The starting design is a 75-residue helical minibinder, and its target is a lipoyl-binding domain-containing protein from Afipia felis. The binder lays its third and fourth helices against a set of target loops and the strands beside them.

Target sequence: MTDLIVQPDLWITRMLPEGIIEKWLVADGATVASDDPVVDLRIENQLRRLKSPSPGRLTIYARPNSIVEPGTVIGRVDAP

Starting design: SEVERLMARFRAAGSPEEADALMRELLRRAVGPEQDRVYALLRAFYAENEEAFARPEILDMFQEGYREVFREIHQ

Predicted complex (target, then binder):
């Protein structure tokens, strides 16, 4: 099991600590490979694309348009 | 335009409290075509004032102000 975490280094400025789930690129429960693109985030009004950290089945926690902060766990990938 | 005037005042802010108030005003006007410009200004202001933002009380004030307005405009 590997958490999908919104990394703090996605922000350029510390004073603007909010982001938004723009859209998921795969369905909840989808099988993904390591480095498959899985979600677009909107951070400091810039698109940031996250990739799966491992192969397995993705479980999505954070719905589209929900607000995220540095360190938010937005899903997990369970090994086959 | 009003966003241009606010940007000028924001860059000229003489105190953290004034800058915070102007940031909040800028964010409320960032809906629509000026949004990219507003965020670029805010990133530049942070970069120009990194020593001030190293102080936790200053950083906390701006983070709270941003969080409040950001959540207001994004619900």
């Amino acid at each position: 099991m590997t958490d999908l975490i919104v990394q703090p280094d996605l922000w350029i400025t510390r004073m603007l600590p909010e982001g938004i789930i723009e859209k998921w690129l795969v369905a909840d429960g989808a099988t993904v490979a390591s480095d498959d693109p899985v979600v677009d985030l909107r951070i400091e009004n810039q698109l940031r694309r996250l990739k799966s950290p491992s192969p397995g089945r993705l479980t999505i926690y954070a719905r589209p348009n929900s607000i995220v902060e540095p360190g938010t766990v937005i899903g997990r990938v369970d090994a086959p | 335009s009003e966003v241009e005037r606010l940007m000028a005042r924001f860059r000229a802010a003489g105190s953290p409290e004034e800058a915070d108030a102007l940031m909040r005003e800028l964010l409320r006007r960032a809906v629509g075509p000026e949004q990219d410009r507003v965020y670029a200004l805010l990133r530049a202001f942070y970069a120009e004032n990194e020593e001030a933002f190293a102080r936790p009380e200053i950083l906390d004030m701006f983070q709270e102000g941003y969080r409040e307005v950001f959540r207001e405009i994004h619900q």

At the centre is the target's Met15, surrounded by the binder's Leu42, Phe45, Tyr46, Phe53, Leu59, Phe62 and Gln63. On one flank, the binder's third helix reaches the target's Ile12, Thr13, Glu44 and Asn45. On the other, its fourth helix runs past the target's Pro17 and Glu18 toward Ile20, Ile67 and Glu69.

All structures and binding outcomes here are computed estimates, and none has been measured. Each trial makes one or more swaps in the template, meaning the best design so far, and only a variant that comes out ahead replaces it.

In trial 1, F53Y seems to diminish predicted affinity sharply. The binder's Phe53 touches the target's Met15, but with tyrosine there, the complex cannot be modelled reliably. The only addition is a hydroxyl, so a reasonable inference is that this greasy spot accommodates a polar group poorly.

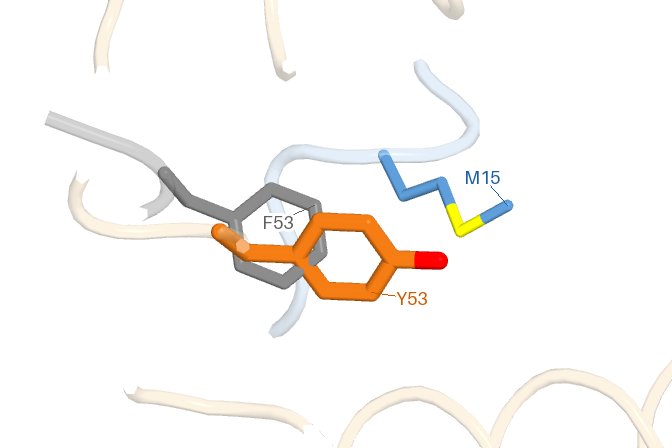
F53Y beside the target's Met15, with the old side chain in gray, the new one in orange and target residues in blue. Each close-up shows one of several predicted models, with close polar atoms joined by dashes; the description keeps to bonds found in a majority of the models.

Trial 2 combines R43Y, F62W and R67K, which together appear beneficial to predicted binding. The binder's Tyr43 keeps the arginine's hydrogen bond to the backbone of the target's Glu44, and leans on Thr13 and Glu44 instead of Ile12 and Thr13. Trp62 still meets the target's Met15. Lys67 stays against the target's Glu18 but loses the salt bridges to Glu18 and Glu69, while the binder's Gln75 picks up the target's Ile67. These changes offer no obvious reason for the gain, and no single swap can claim it. All three enter the template.

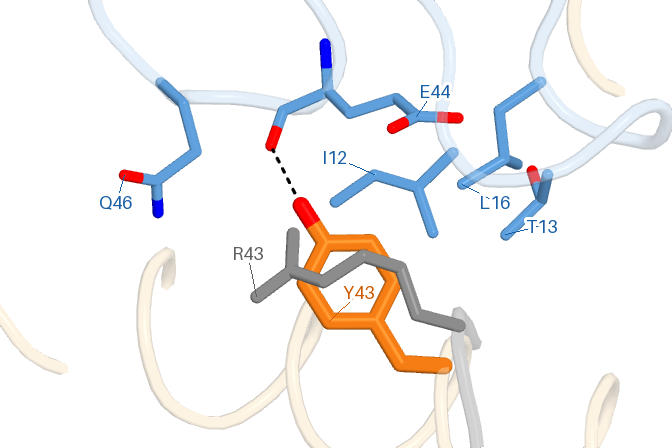
R43Y among the target's Ile12, Thr13, Leu16, Glu44 and Gln46.

Carrying L59I, Q63W and K67Y in trial 3, the binder is predicted to bind far worse than the template. No dependable arrangement emerges. In the template, Gln63 hydrogen bonds to the backbone of the target's Arg14, and a bulky tryptophan may be unable to stand in. But the swaps also put a branch next to the backbone at binder position 59 and remove a positive charge near the target's Glu18, so the blame is shared.

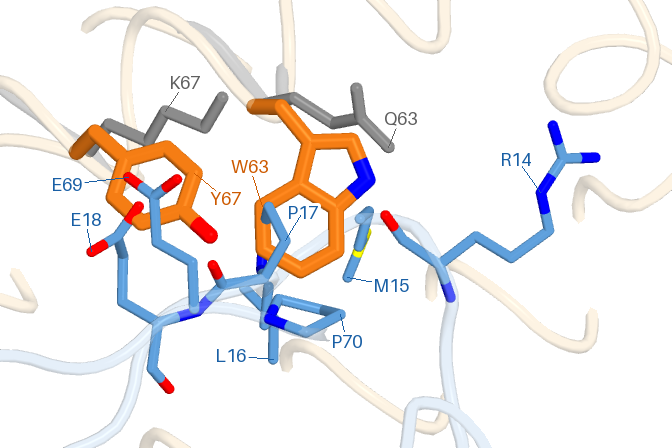
Q63W and K67Y, laid onto the earlier design's pose, near the target's Arg14 through Glu18 and Glu69.

As a result of Q63M, K67E and Q75E in trial 4, predicted affinity decreases steeply. The binder's placement becomes uncertain. Methionine lacks the amide that Gln63 offers to the target's Arg14 backbone, and Glu67 would bring a negative charge up to the target's Glu18. Either could hurt, as could a charge at binder position 75, beside the target's hydrophobic Ile67.

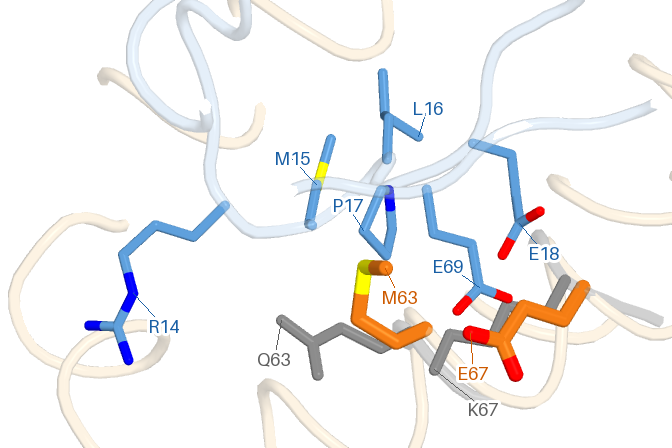
Q63M and K67E, laid onto the earlier design's pose, near the target's Arg14 through Glu18 and Glu69.

Trial 5 tries Y46L with Q63F, and the prediction is a probable large impairment. The model finds no convincing fit. Leucine removes the ring that lies over the target's Thr13 and Met15, and phenylalanine has no side-chain group to hydrogen bond with the Arg14 backbone. Every replacement of the binder's Gln63 so far has gone badly, though always alongside other swaps.

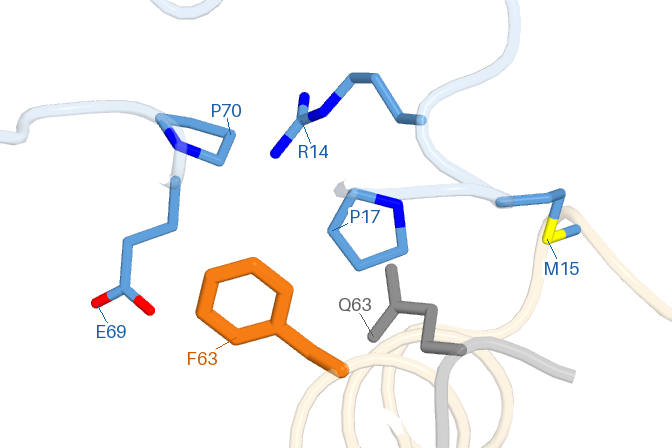
Q63F near the target's Arg14, Met15, Pro17 and Glu69.

In trial 6, F70K seems to cut predicted affinity drastically. The binder's Phe70 spreads across the target's Glu18, Gly19, Ile20 and Ile67, and the lysine variant has no trustworthy bound structure. The nearby glutamate might look inviting for a positive charge, but a flexible, charged chain is probably a poor cover for the isoleucines.

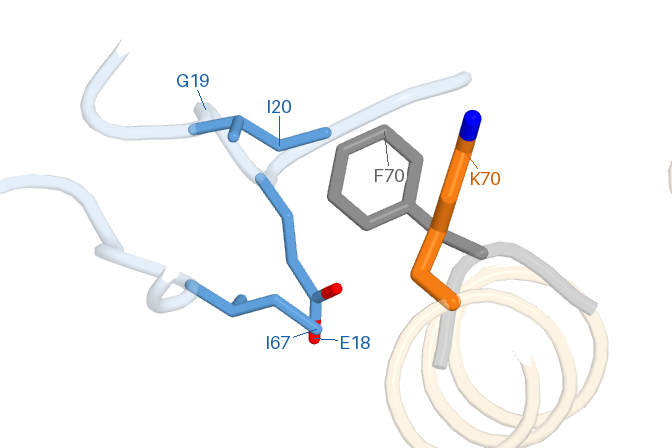
F70K against the target's Glu18, Gly19, Ile20 and Ile67.

Y43P, in trial 7, appears highly detrimental to predicted binding. The template's Tyr43 touches the target's Thr13 and hydrogen bonds to the Glu44 backbone, whereas the proline variant cannot be placed with confidence. Proline lacks that reach, and with no backbone NH it probably also distorts the binder's third helix.

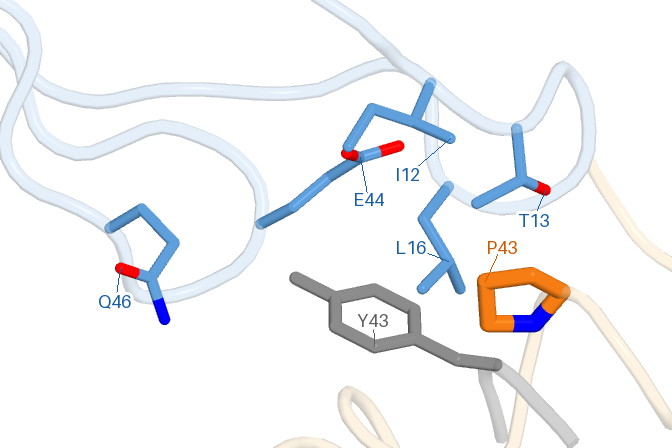
Y43P near the target's Ile12, Thr13, Leu16, Glu44 and Gln46.

Carrying W62F in trial 8, the binder is expected to bind better than the template. Both rings contact the target's Met15, and the binder's Leu59 actually loses its touch on that methionine, so the contacts don't explain the gain. Perhaps the smaller, wholly nonpolar ring fits the cluster more comfortably. This lone reversal suggests that trial 2 improved despite its tryptophan. Phe62 returns to the template.

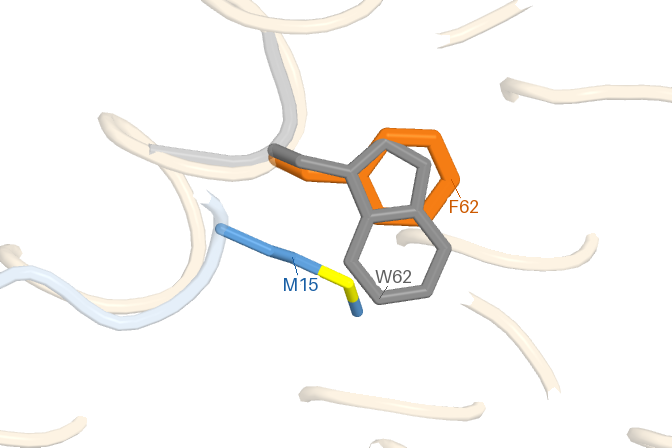
W62F beside the target's Met15.

As a result of Q75L in trial 9, predicted affinity falls. Glutamine and leucine both rest against the target's Ile67, so the contacts leave the drop unexplained. Pairing leucine with isoleucine sounds attractive, but the binder's last residue is likely exposed and mobile, and may suit a polar side chain better.

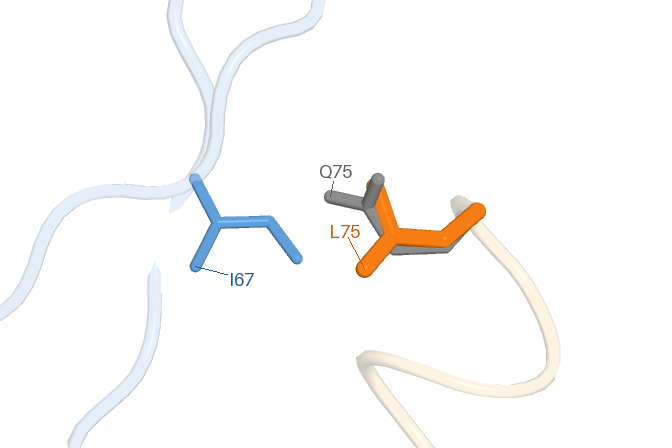
Q75L next to the target's Ile67.

Trial 10 pairs Y43R with E48A, for a probable improvement in predicted binding. The restored Arg43 lies along the target's Ile12 and Thr13 and keeps the hydrogen bond to the Glu44 backbone. Binder position 48 has no lasting target contact as either glutamate or alanine. Alanine might steady the helix or usefully remove a negative charge, but its effect can't be separated from the arginine's. Both swaps join the template.

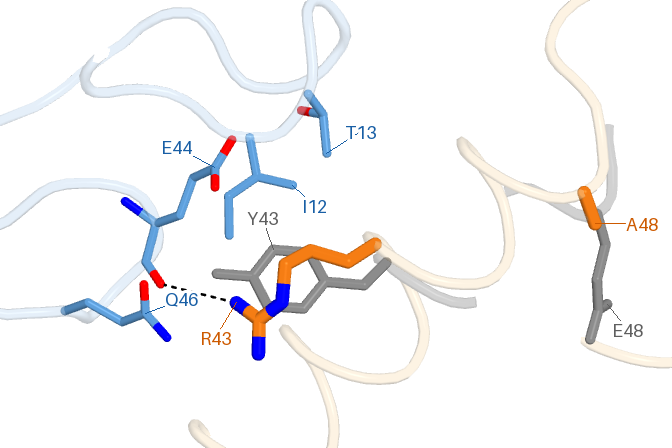
Y43R and E48A, with the target's Ile12, Thr13, Glu44 and Gln46.

In trial 11, Y46H and L59Y seem to weaken predicted affinity greatly. The binder's His46 hydrogen bonds to the target's Thr13 and touches Met15 and Leu16, but both swapped positions lose the target's Arg14. The binder's Arg43 also leaves Thr13 and trades its backbone hydrogen bond for a salt bridge with the target's Glu44, while Gln63 slips off Met15. The new polar links apparently don't make up for the looser hold on this loop.

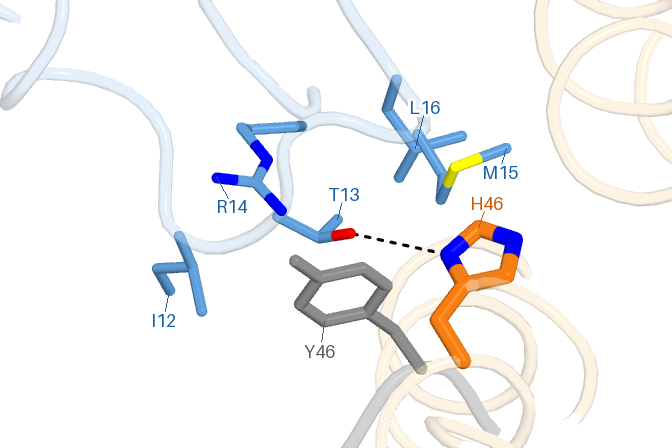
Y46H along the target's loop from Ile12 to Leu16.

F53H, in trial 12, appears detrimental to predicted binding. Histidine has no consistent target contact where phenylalanine reached Met15, and the binder's Leu42 loses that methionine too. Arg43 shifts as in the previous trial, and the binder's Glu50 gains a salt bridge with the target's Arg14. As with tyrosine, a more polar ring seems to unsettle the Met15 cluster, although the penalty is smaller here.

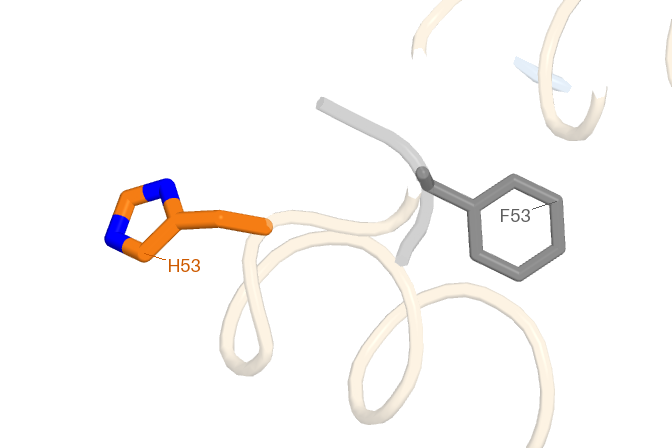
F53H, with the old binder laid onto the new pose and no target residue close enough to draw.

Carrying F53Q and K67L in trial 13, the binder is predicted to bind much more weakly than the template. The modelled complex is unreliable. Glutamine is another polar replacement beside the target's Met15, in line with the earlier trials at binder position 53. However, leucine also strips the charge from a side chain lying against the target's Pro17 and Glu18, so either swap may be responsible.

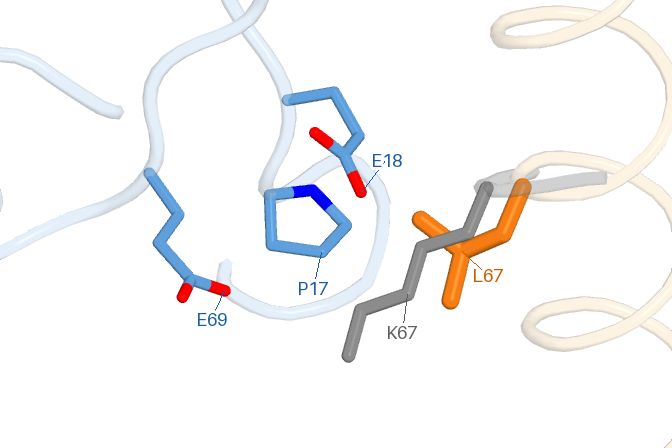
K67L near the target's Pro17, Glu18 and Glu69.

As a result of M23F, Q35A and K67R in trial 14, predicted affinity plunges. No clear binding geometry is found. In the template, Met23 only grazes the target's Met15 and Leu16, and Gln35 only brushes the target's Asn45. A rigid ring at position 23 could crowd the binder's own helices. Arg67 formed salt bridges in the starting design, so this result can't simply be pinned on its return.

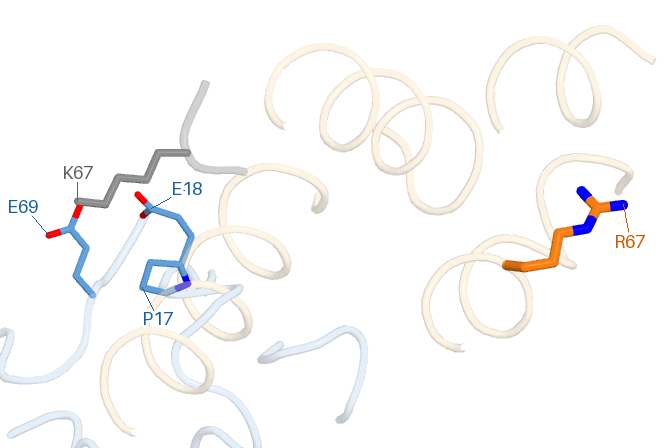
K67R, laid onto the earlier design's pose, near the target's Pro17, Glu18 and Glu69.

Trial 15 makes the single swap F70W, and the prediction is a probable severe impairment. Locally it looks fine: tryptophan keeps the contacts with the target's Glu18, Gly19, Ile20 and Ile67, and adds a hydrogen bond to the Gly19 backbone. Across the interface, though, the binder's Arg43 comes away from the target's Ile12 and Thr13. The larger ring may shift the whole binder, costing more than the new bond earns.

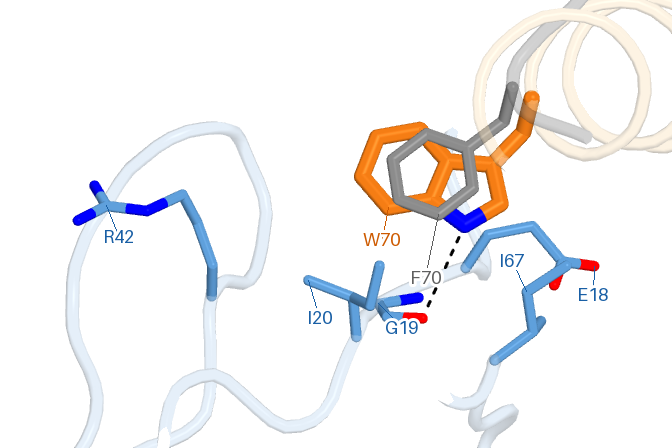
F70W among the target's Glu18, Gly19, Ile20, Arg42 and Ile67.

In trial 16, Y46F and F70D seem to lower predicted affinity substantially. The binder has no well-defined position on the target. Phe46 keeps the ring that covers the target's Thr13, Arg14 and Met15, dropping only a hydroxyl. Aspartate is the harsher change, putting a negative charge by the target's Glu18 and uncovering the isoleucines. That makes it the likelier culprit, though this trial cannot separate them.

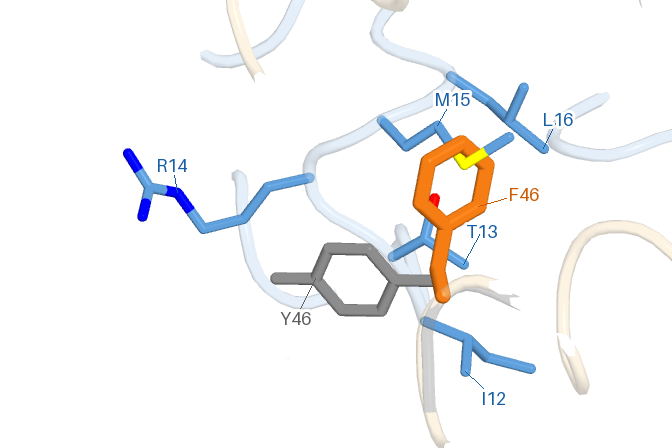
Y46F, laid onto the earlier design's pose, along the target's Ile12 through Leu16.

F62Y with F70S, in trial 17, appears to harm predicted binding. The binder's Tyr62 still touches the target's Met15, but Leu42 no longer does. Ser70 hydrogen bonds to the target's Glu18 while giving up Gly19, Ile20 and Ile67. Lost nonpolar contact plausibly explains the decline, which is milder than with the other replacements of Phe70, perhaps because serine adds neither charge nor bulk.

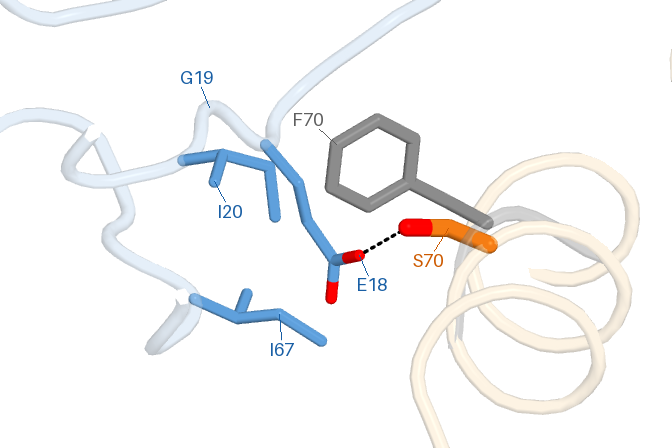
F70S facing the target's Glu18, Gly19, Ile20 and Ile67.

Carrying L42H and F45S in trial 18, the binder is expected to bind far worse than the template. The model yields no credible complex. The binder's Leu42 normally meets the target's Met15 and Leu16, and Phe45 also lines the Met15 pocket. Making both polar, and one much smaller, probably dismantles that side of the pocket.

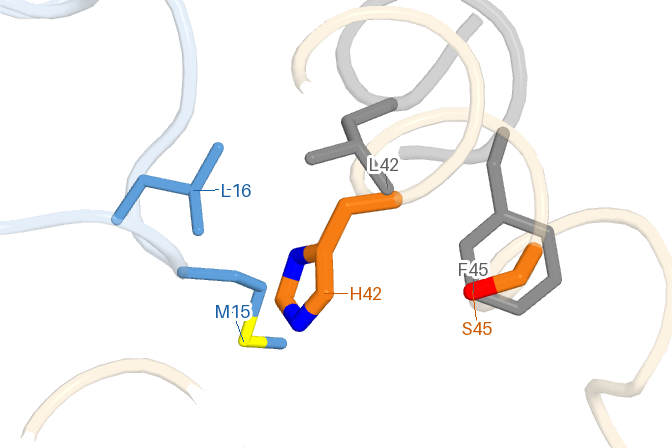
L42H and F45S beside the target's Met15 and Leu16.

The best design overall is the one from trial 10, predicted to bind far better than the start and with a confidently modelled interface. Since positions 43 and 62 revert, it differs from the start only by E48A and R67K, and neither is tested alone.

Final design: SEVERLMARFRAAGSPEEADALMRELLRRAVGPEQDRVYALLRAFYAANEEAFARPEILDMFQEGYKEVFREIHQ

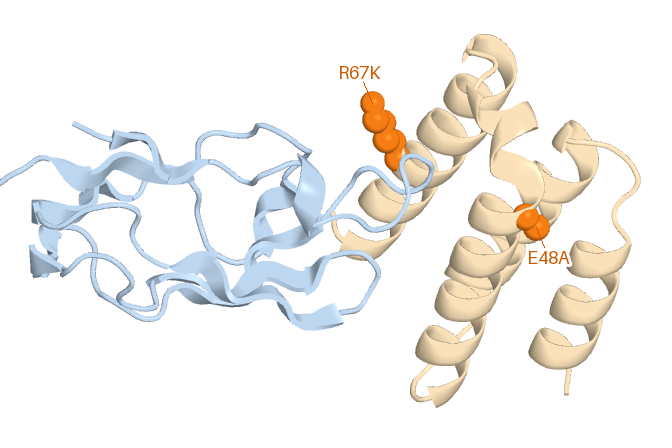
The whole final complex, with the target in pale blue, the binder in pale orange and side chains that differ from the start as orange spheres.

What does this target want? Above all, the predictions favor a largely nonpolar pocket for its Met15, built from the binder's Leu42, Phe45, Tyr46, Phe53, Leu59 and Phe62. Phenylalanine does better than polar rings at 53 and better than tryptophan at 62. They also favor phenylalanine at binder position 70, over the target's Ile20 and Ile67, where lysine and tryptophan each fare badly on their own.

Around that core, the favored design holds the target's backbone with hydrogen bonds from Arg43 to Glu44 and from Gln63 to Arg14. The binder's Tyr39 covers the target's Leu16, and Asp36 hydrogen bonds to its Asn45. Positive side chains face the target's acidic patch, with Lys67 against Glu18 and Arg71 bridging to Glu18 and Glu69, although Asp36, Tyr39 and Arg71 are never varied.

The predictions argue against polar groups in the Met15 pocket, proline at binder position 43, leucine at the binder's tip and, less directly, acidic side chains near the target's Glu18. They also caution against prizing a new hydrogen bond or salt bridge when it comes at the expense of close-fitting contacts elsewhere.